# A Minibinder Against a Halobacterial GNAT Acetyltransferase

The surface this binder covers is a short, alanine-rich helix and the loops beside it, on an acetyltransferase (GNAT) family protein from Halobacteriales. Two aspartates project from the helix, the loops expose a methionine, a leucine and a proline, and several arginines border the site.

Target sequence: MPDRTPADVRVREARPDQHDAVAAVLDAAMLRTDALDDSLDRGDVLVAIAEDRLLGALVLVQEEDAGGEHRHVDAVAVRPNRRGQGIGSALVESALARCGPDERLTAAFDADVRPFYESLGFDIEVRDGRLFGVS

Starting binder sequence: PRNLSEEEREEYLEVFRERFQERYEQLAERGDEEQAELVLEDFEELAPLVEAFLNGEPPEGFSSRFMERFLAPP

In silico complex, binder last:
Amino acid sequence: MPDRTPADVRVREARPDQHDAVAAVLDAAMLRTDALDDSLDRGDVLVAIAEDRLLGALVLVQEEDAGGEHRHVDAVAVRPNRRGQGIGSALVESALARCGPDERLTAAFDADVRPFYESLGFDIEVRDGRLFGVS
Amino acid sequence: PRNLSEEEREEYLEVFRERFQERYEQLAERGDEEQAELVLEDFEELAPLVEAFLNGEPPEGFSSRFMERFLAPP
């Protein structure tokens, strides 16, 4: 049942009035990000919603590396009780769909989440002892 | 760190409780009671995992680096 998202879950851009709810979802995944306000202003925050409840969130930032500017997943979070239901995959897939054909999406992560990004088609690189996924 | 004293563990647990309490209060004050209740549910799910991590027995799949950053004092 790994890729089954509940039928009532939708992914969309976060509204500015959802700031505190997004922050709460990030806390539930033990994530901190300094980018939340700026990304919300750019329309670069995605949320997974059932009815009016936020179940997950993804924060995008702009980064630059040797290949130029690209989008980077700064955070992806799903509430503990909702993990394993395909919500994280739906968030990342929505972020990928927002990239044009010449745009790259990257993420950095610890080894224990590597299989998640590999299953979504990211190529894994190692940079300074950290794992990076490139799509 | 993995070899925390009992006093250090209690300090990190207090930081964890305070962060979730603050988020709960923010949402409740805005009238978002349903999302505030989800914060309490998530706290209850996470609390035993945080305790295991602080006792040097991190659960599988738990990001030690993110957990340490999340619990660090300001």
């Amino acid at each position: 049942m790994p890729d089954r998202t509940p039928a009532d879950v939708r992914v969309r851009e976060a509204r500015p009035d959802q700031h505190d709810a997004v922050a709460a979802v990030l806390d539930a995944a033990m994530l901190r990000t300094d980018a939340l306000d700026d990304s919300l202003d750019r329309g670069d925050v995605l949320v997974a919603i059932a009815e009016d409840r936020l179940l997950g969130a993804l924060v995008l930032v702009q980064e630059e590396d040797a290949g130029g500017e690209h989008r980077h997943v700064d955070a992806v979070a799903v509430r503990p009780n909702r993990r394993g239901q395909g919500i994280g995959s739906a968030l990342v897939e929505s972020a990928l769909a927002r990239c044009g054909p010449d745009e790259r999406l990257t993420a950095a992560f610890d080894a224990d989440v590597r299989p998640f990004y590999e299953s979504l088609g990211f190529d894994i690189e190692v940079r300074d002892g950290r794992l990076f996924g490139v799509s | 760190p993995r070899n925390l004293s009992e006093e250090e563990r209690e300090e990190y647990l207090e930081v964890f409780r305070e962060r979730f309490q603050e988020r709960y209060e923010q949402l409740a004050e805005r009238g978002d009671e349903e999302q505030a209740e989800l914060v309490l549910e998530d706290f209850e799910e996470l609390a035993p995992l945080v305790e295991a991590f602080l006792n040097g027995e991190p659960p599988e799949g738990f990001s030690s680096r993110f957990m340490e950053r999340f619990l660090a004092p300001p």

The binder has 74 residues and meets the target with three helices and a loop. Each trial makes substitutions in the running best, initially the starting binder, and is compared with it. All structures and binding effects described here come from computation, not measurement.

## 1. L27F/E45A

Following L27F/E45A, the binder is predicted to hold the target more tightly. In binder helix 1, Leu27 lies against target Asp20 and Ala21, whereas the larger Phe27 spans Asp20 and Ala24. In helix 2, Ala45 keeps the glutamate's contact with target Pro80 without its charge. Binder Gln26 gains a hydrogen bond to target Asp20, while binder Gln35 loses one to the backbone of target Leu54. A broad ring may suit the low relief of the alanines, but either substitution could be responsible. Both are carried forward.

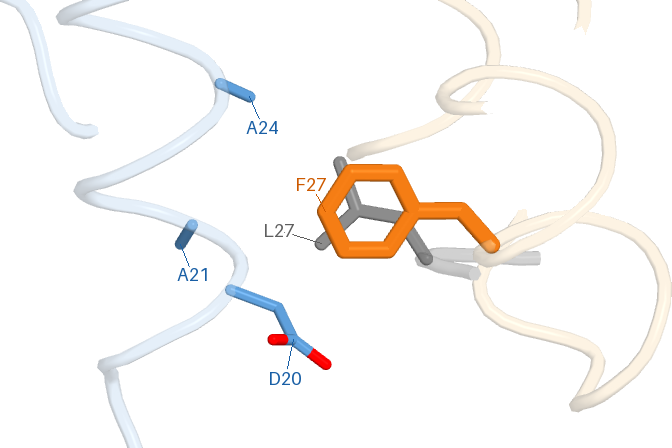
L27F beside target Asp20, Ala21 and Ala24, with the old side chain in gray, the new one in orange and target residues in blue. Throughout, dashed lines are the polar contacts of just the one model drawn; a bond that most other predictions lack is treated as absent in the text.

## 2. Q35E/R69E

With Q35E/R69E, the modelled binding is tighter. Binder position 35, in helix 2, only grazes target Ala21 before and after, and position 69, in helix 3, keeps its backbone hydrogen bond to target Arg32. Binder Phe62 gains contact with target Met30. Neither glutamate forms a salt bridge here, so the benefit may lie in a more negative binder facing an arginine-bordered site. Both substitutions join the running best.

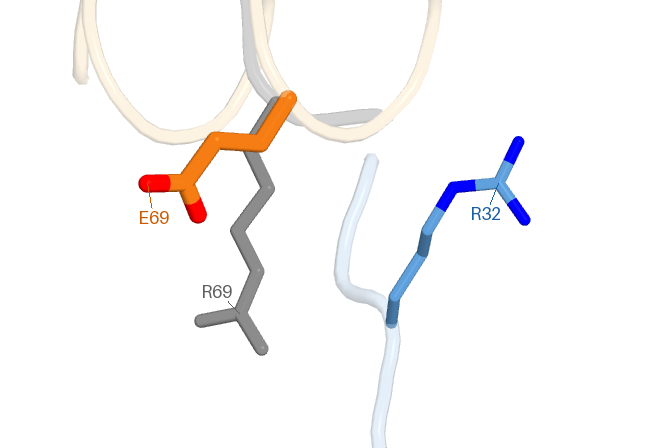
R69E beside target Arg32.

## 3. R23Y/L38N

For R23Y/L38N, the predicted verdict is a large loss. In the running best, binder Arg23 lies across target Ala23 and Ala24 and forms a salt bridge with Asp27, while binder Leu38 rests against target Arg79. The variant has no reliable bound structure. Tyrosine cannot supply the charge, and asparagine offers little nonpolar surface, so either change may contribute.

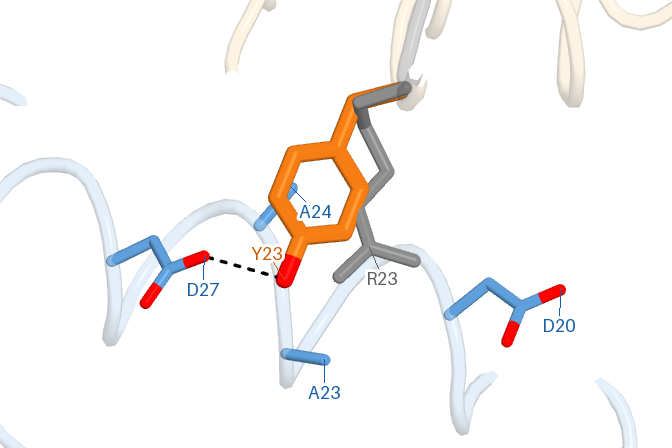
R23Y with target Asp20, Ala23, Ala24 and Asp27.

## 4. F27Y/R30Y

In short, F27Y/R30Y is expected to bind far worse. Binder Phe27 and Arg30, about a turn apart in helix 1, both meet target Asp20, the arginine through a salt bridge. The variant cannot be placed on the target with confidence. Losing the charge pair is a plausible cause, as is crowding by two tyrosines.

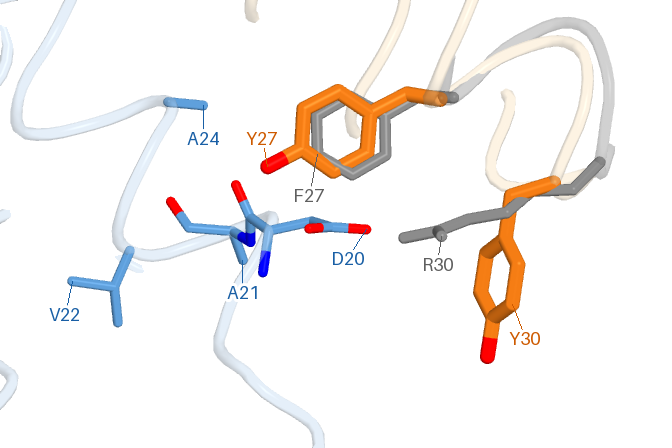
F27Y/R30Y laid onto the earlier design's pose, with target Asp20, Ala21, Val22 and Ala24.

## 5. R30Q/A45T

As for R30Q/A45T, the binder ends up with much weaker predicted binding. Its Gln30 only brushes target Asp20, and the salt bridge is gone, while its Thr45 still meets target Pro80. The binder loop at Gly61 and Phe62 also loses contacts with target Ala29 and Arg83. The missing charge seems the likelier cause, although the trial does not isolate it.

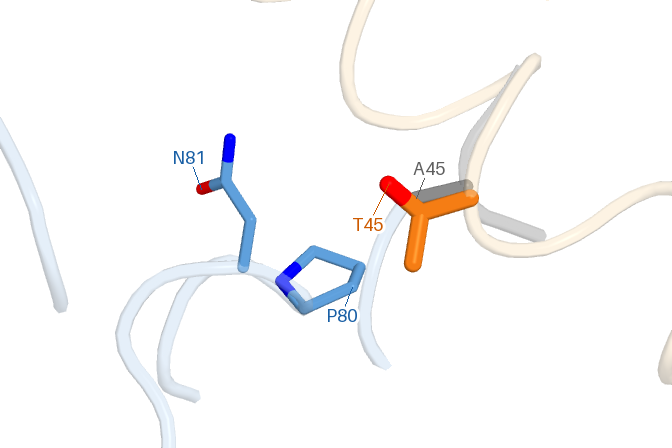
A45T beside target Pro80 and Asn81.

## 6. R23F/G61W

Following R23F/G61W, the binder is expected to bind far less tightly. Its Phe23 covers target Ala23, Ala24 and Asp27 but cannot replace the arginine's salt bridge. In the binder loop, Trp61 gives up the glycine's backbone hydrogen bond to target Arg83 and scarcely reaches target Asp112. Added bulk apparently fails to compensate for two lost polar interactions.

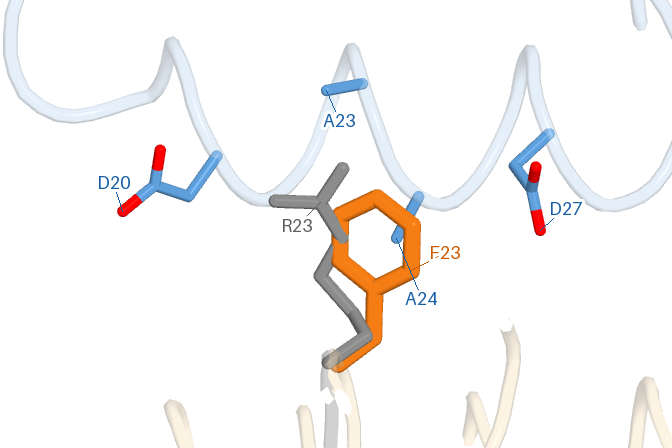
R23F with target Asp20, Ala23, Ala24 and Asp27.

## 7. F16M/E69R

With F16M/E69R, the computed binding is much looser. The ring of binder Phe16, in helix 1, rests on target Met30, whereas the flexible Met16 finds no stable contact. Binder Arg69 skims target Met30, Leu31 and Arg32 without the backbone hydrogen bond. Arginine made that bond in an earlier design, so it is not inherently incompatible with it. The lost ring and the restored positive charge may both count.

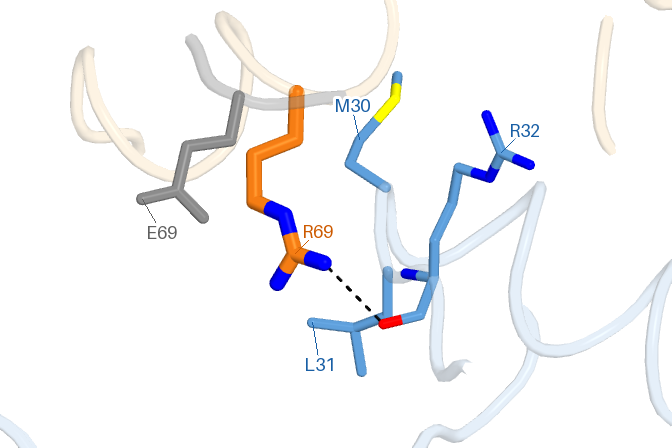
E69R beside target Met30, Leu31 and Arg32.

## 8. F20V/E35M

The computed verdict on F20V/E35M is a heavy loss. Binder Phe20, in helix 1, normally covers target Asp27 and Ala28, while binder Glu35 hardly meets target Ala21. No dependable bound arrangement emerges for the variant. Valine is probably too short to fill the ring's place, but removal of the negative charge may also matter.

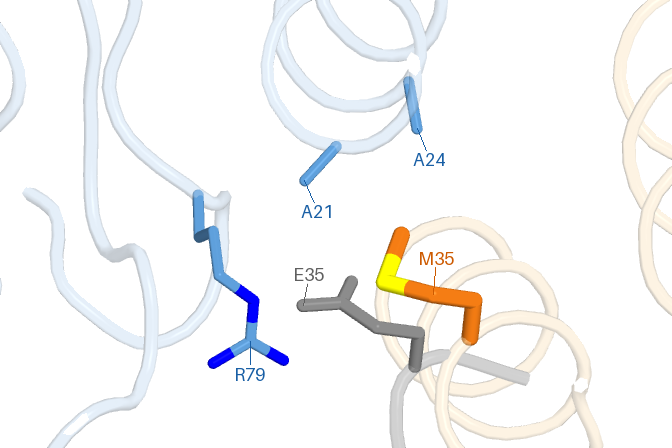
E35M with target Ala21, Ala24 and Arg79.

## 9. Q26Y/R65D

In brief, Q26Y/R65D gives much worse predicted binding. Binder Tyr26 hydrogen-bonds to target Asp20, as the glutamine does. In helix 3, Asp65 exchanges the arginine's like-charge approach to target Arg130 for a salt bridge and backbone hydrogen bond with target Arg83. However, the binder shifts, its Arg30 losing the salt bridge to target Asp20 and its Phe20 leaving target Asp27. A locally attractive pairing seems to come at the expense of helix 1.

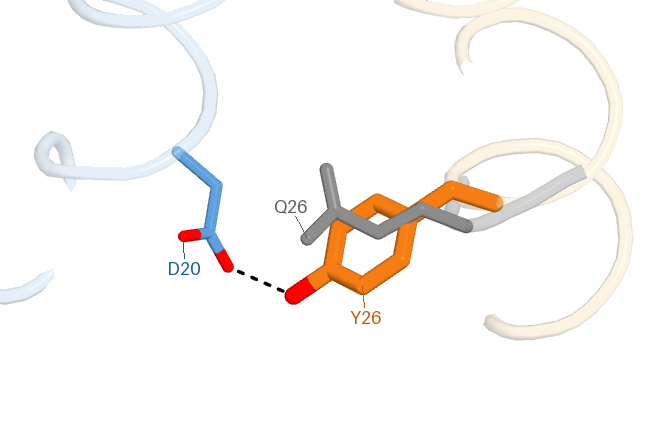
Q26Y beside target Asp20.

## 10. R30H/L71I

As for R30H/L71I, the binder ends up binding far worse in the model. Its His30 has no lasting target contact, so the salt bridge to target Asp20 disappears. In helix 3, Ile71 loses the leucine's contact with target Met30, and the binder loop again gives up contacts with target Ala29 and Arg83. Three different replacements of binder Arg30 now accompany large losses, suggesting that its reach and charge matter.

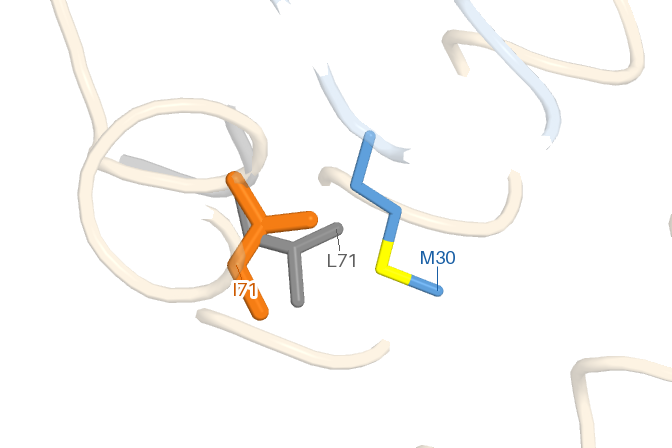
L71I beside target Met30.

## 11. L38Q/L71I

Following L38Q/L71I, predicted affinity falls sharply. Binder Gln38 keeps the leucine's contact with target Arg79 and adds hydrogen bonds to it and to target Arg53. Binder Ile71 only grazes target Met30, and binder Gly61 loses its bond to target Arg83. Hydrogen bonds made in competition with water may be worth less than the nonpolar packing of either leucine.

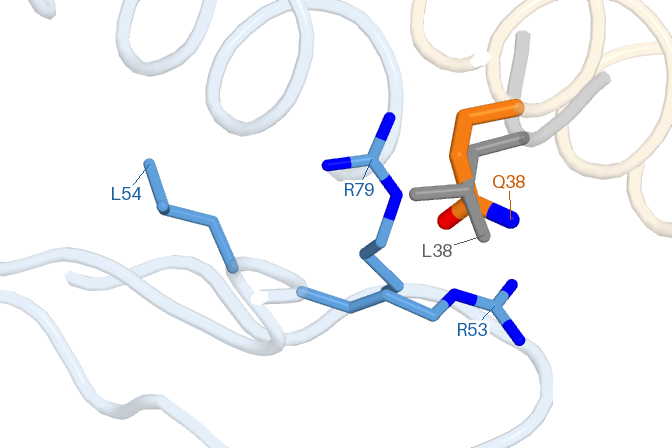
L38Q with target Arg53, Leu54 and Arg79.

## 12. F16L/R65Y

With F16L/R65Y, the binder is predicted to bind more loosely. Its Tyr65 removes a like-charge pairing, lies against target Asp110 and Arg130, and hydrogen-bonds to the latter. Binder Leu16, like the methionine before it, fails to hold target Met30, and binder Leu46 leaves target Pro80. Since the tyrosine's contacts look favorable, suspicion falls on the missing ring at position 16.

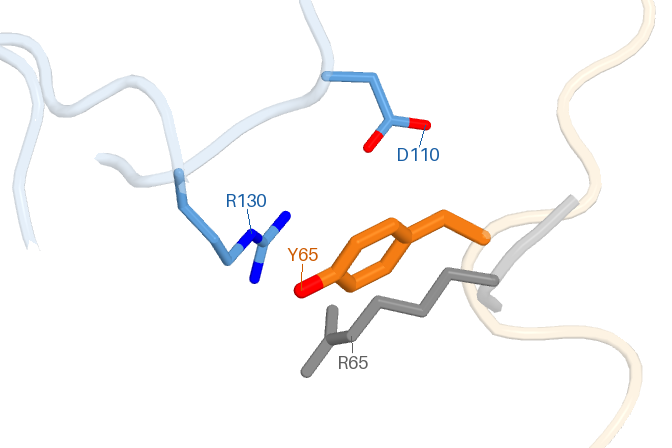
R65Y beside target Asp110 and Arg130.

## 13. F27Q/A45H

For F27Q/A45H, the modelled verdict is a large loss. Binder Gln27 trades the ring's contacts with target Asp20 and Ala24 for a hydrogen bond to the Asp20 backbone. Binder His45 stays on target Pro80, while the binder loop loses contacts with target Ala29, Met30 and Arg83. The result fits a preference for nonpolar cover at position 27, though the histidine may share the blame.

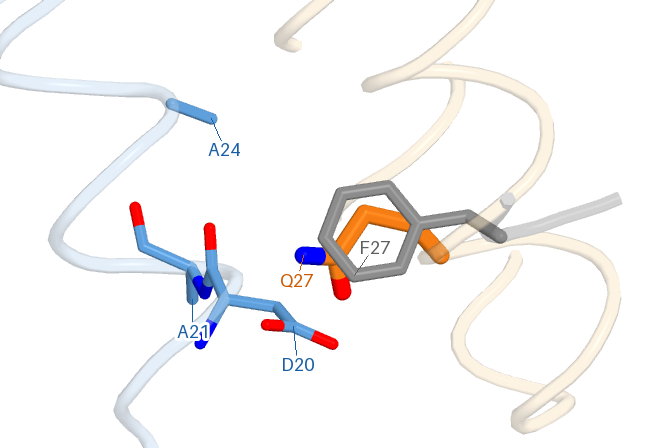
F27Q with target Asp20, Ala21 and Ala24.

## 14. F62Y/F66H

In short, F62Y/F66H is expected to bind better. In the binder loop, Tyr62 retains the contacts with target Ala29 and Arg83 but leaves Met30. In helix 3, His66 rests on target Leu31 as the phenylalanine did, and binder Leu71 loses its contact with target Met30. These contacts do not explain the gain; more polar rings may simply suit these positions. Both substitutions enter the running best.

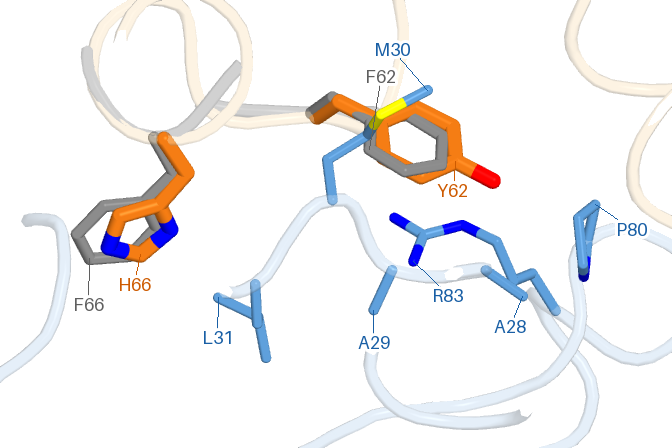
F62Y/F66H with target Ala28, Ala29, Met30, Leu31, Pro80 and Arg83.

## 15. Q26D/Y62Q

As for Q26D/Y62Q, predicted binding ends up about where it was. Binder Asp26 replaces a hydrogen bond to target Asp20 with a like-charge approach. Binder Gln62 exchanges the ring's packing for hydrogen bonds to target Arg83 and the Ala29 backbone, and also meets target Met30. A cost and a benefit may cancel, or both may be small. The running best is unchanged.

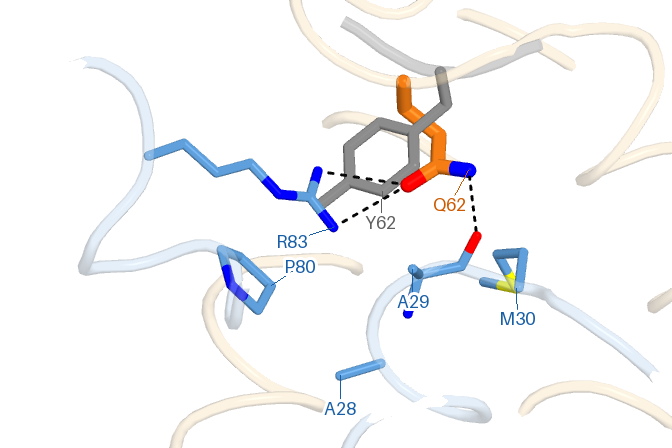
Y62Q with target Ala29, Met30 and Arg83.

## 16. Q21E/M67F

Following Q21E/M67F, the binder is expected to bind about as tightly as the running best. Its position 21, in helix 1, has no persistent target contact with either side chain. In helix 3, Phe67 takes over the methionine's contact with target Met30, which binder His66 and Leu71 now also touch. The extra packing brings no evident advantage, and neither substitution is kept.

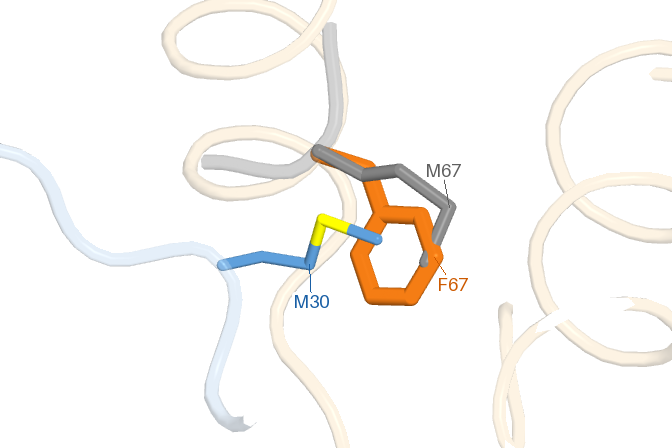
M67F beside target Met30.

## 17. E35V/M67F

With E35V/M67F, the modelled binding is far looser. Binder Phe67 again meets target Met30, and its tolerance in the previous trial points to Val35 as the cause. Binder Glu35 only brushes target Ala21 and Arg79, and valine makes no stable contact, so direct packing explains little. Lost charge or valine's low helix propensity may unsettle the interface, where binder Gln26 also parts from target Asp20.

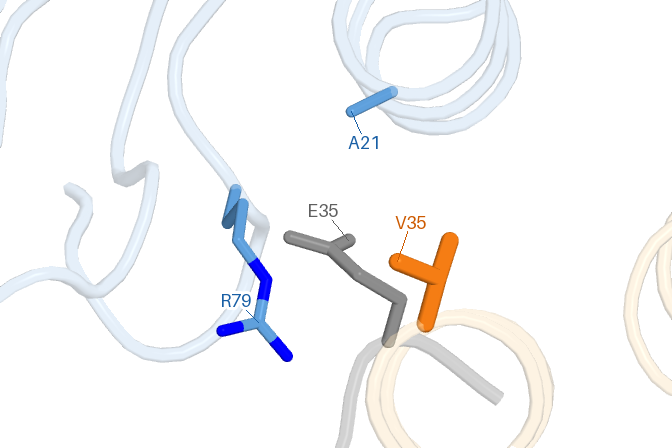
E35V with target Ala21 and Arg79.

## 18. A45W/Y62L

In brief, A45W/Y62L leaves predicted binding about the same. Binder Trp45 extends from target Pro80 to Asn81, while binder Leu62 keeps target Ala29 but loses Arg83. The salt bridge from binder Glu34 to target Arg53 also disappears, as it does in trial 15. Both substituted positions appear accommodating, although opposing effects could be cancelling. Neither change is kept.

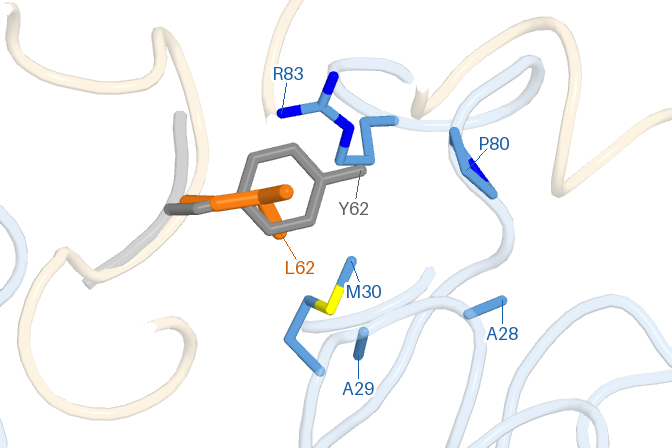
Y62L with target Ala29, Met30, Pro80 and Arg83.

## What the target asks of a binder

The best design is that of trial 14, which accumulates L27F/Q35E/E45A/F62Y/F66H/R69E. It is predicted to bind far better than the starting binder, and its interface is modelled with confidence.

Final binder sequence: PRNLSEEEREEYLEVFRERFQERYEQFAERGDEEEAELVLEDFEALAPLVEAFLNGEPPEGYSSRHMEEFLAPP

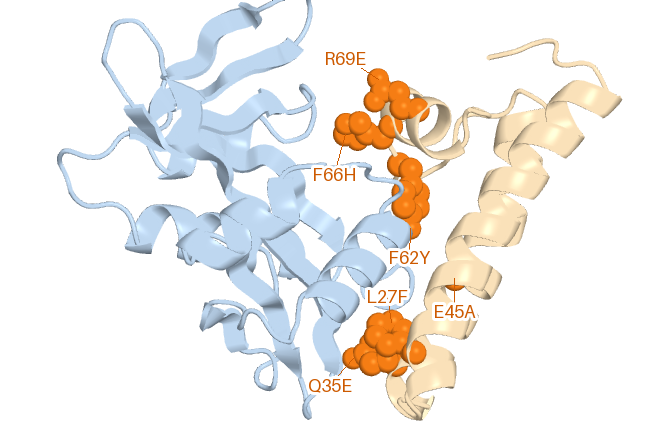
The final complex, with the target in pale blue, the binder in pale orange and side chains that differ from the start as orange spheres.

Because the substitutions come in pairs, preferences at single positions remain inferences. In binder helix 1, the predictions favor arginines at 23 and 30, paired with target Asp27 and Asp20 respectively. They also favor phenylalanines at binder positions 16, 20 and 27, covering target Met30, Ala28 and Ala24. Every variant that replaces one of these five residues is predicted to bind worse.

In binder helix 2, the favored arrangement has glutamate at 35, leucine at 38 against target Arg53 and Arg79, and an uncharged residue such as alanine at 45. Further along the binder, Gly61 bonds through the backbone to target Arg83, and Tyr62 with His66 is preferred to two phenylalanines. Glutamate at 69 and leucine at 71 also seem worth retaining. Binder Asp42, which pairs with target Arg79, and binder Leu46 and Phe70, which meet target Met30, belong to the interface but are untested.

Binder positions 45, 62 and 67 appear to offer room for variation. The predictions argue against removing the arginines that face the target's aspartates, shrinking the rings of helix 1, or trading established nonpolar contacts for new hydrogen bonds.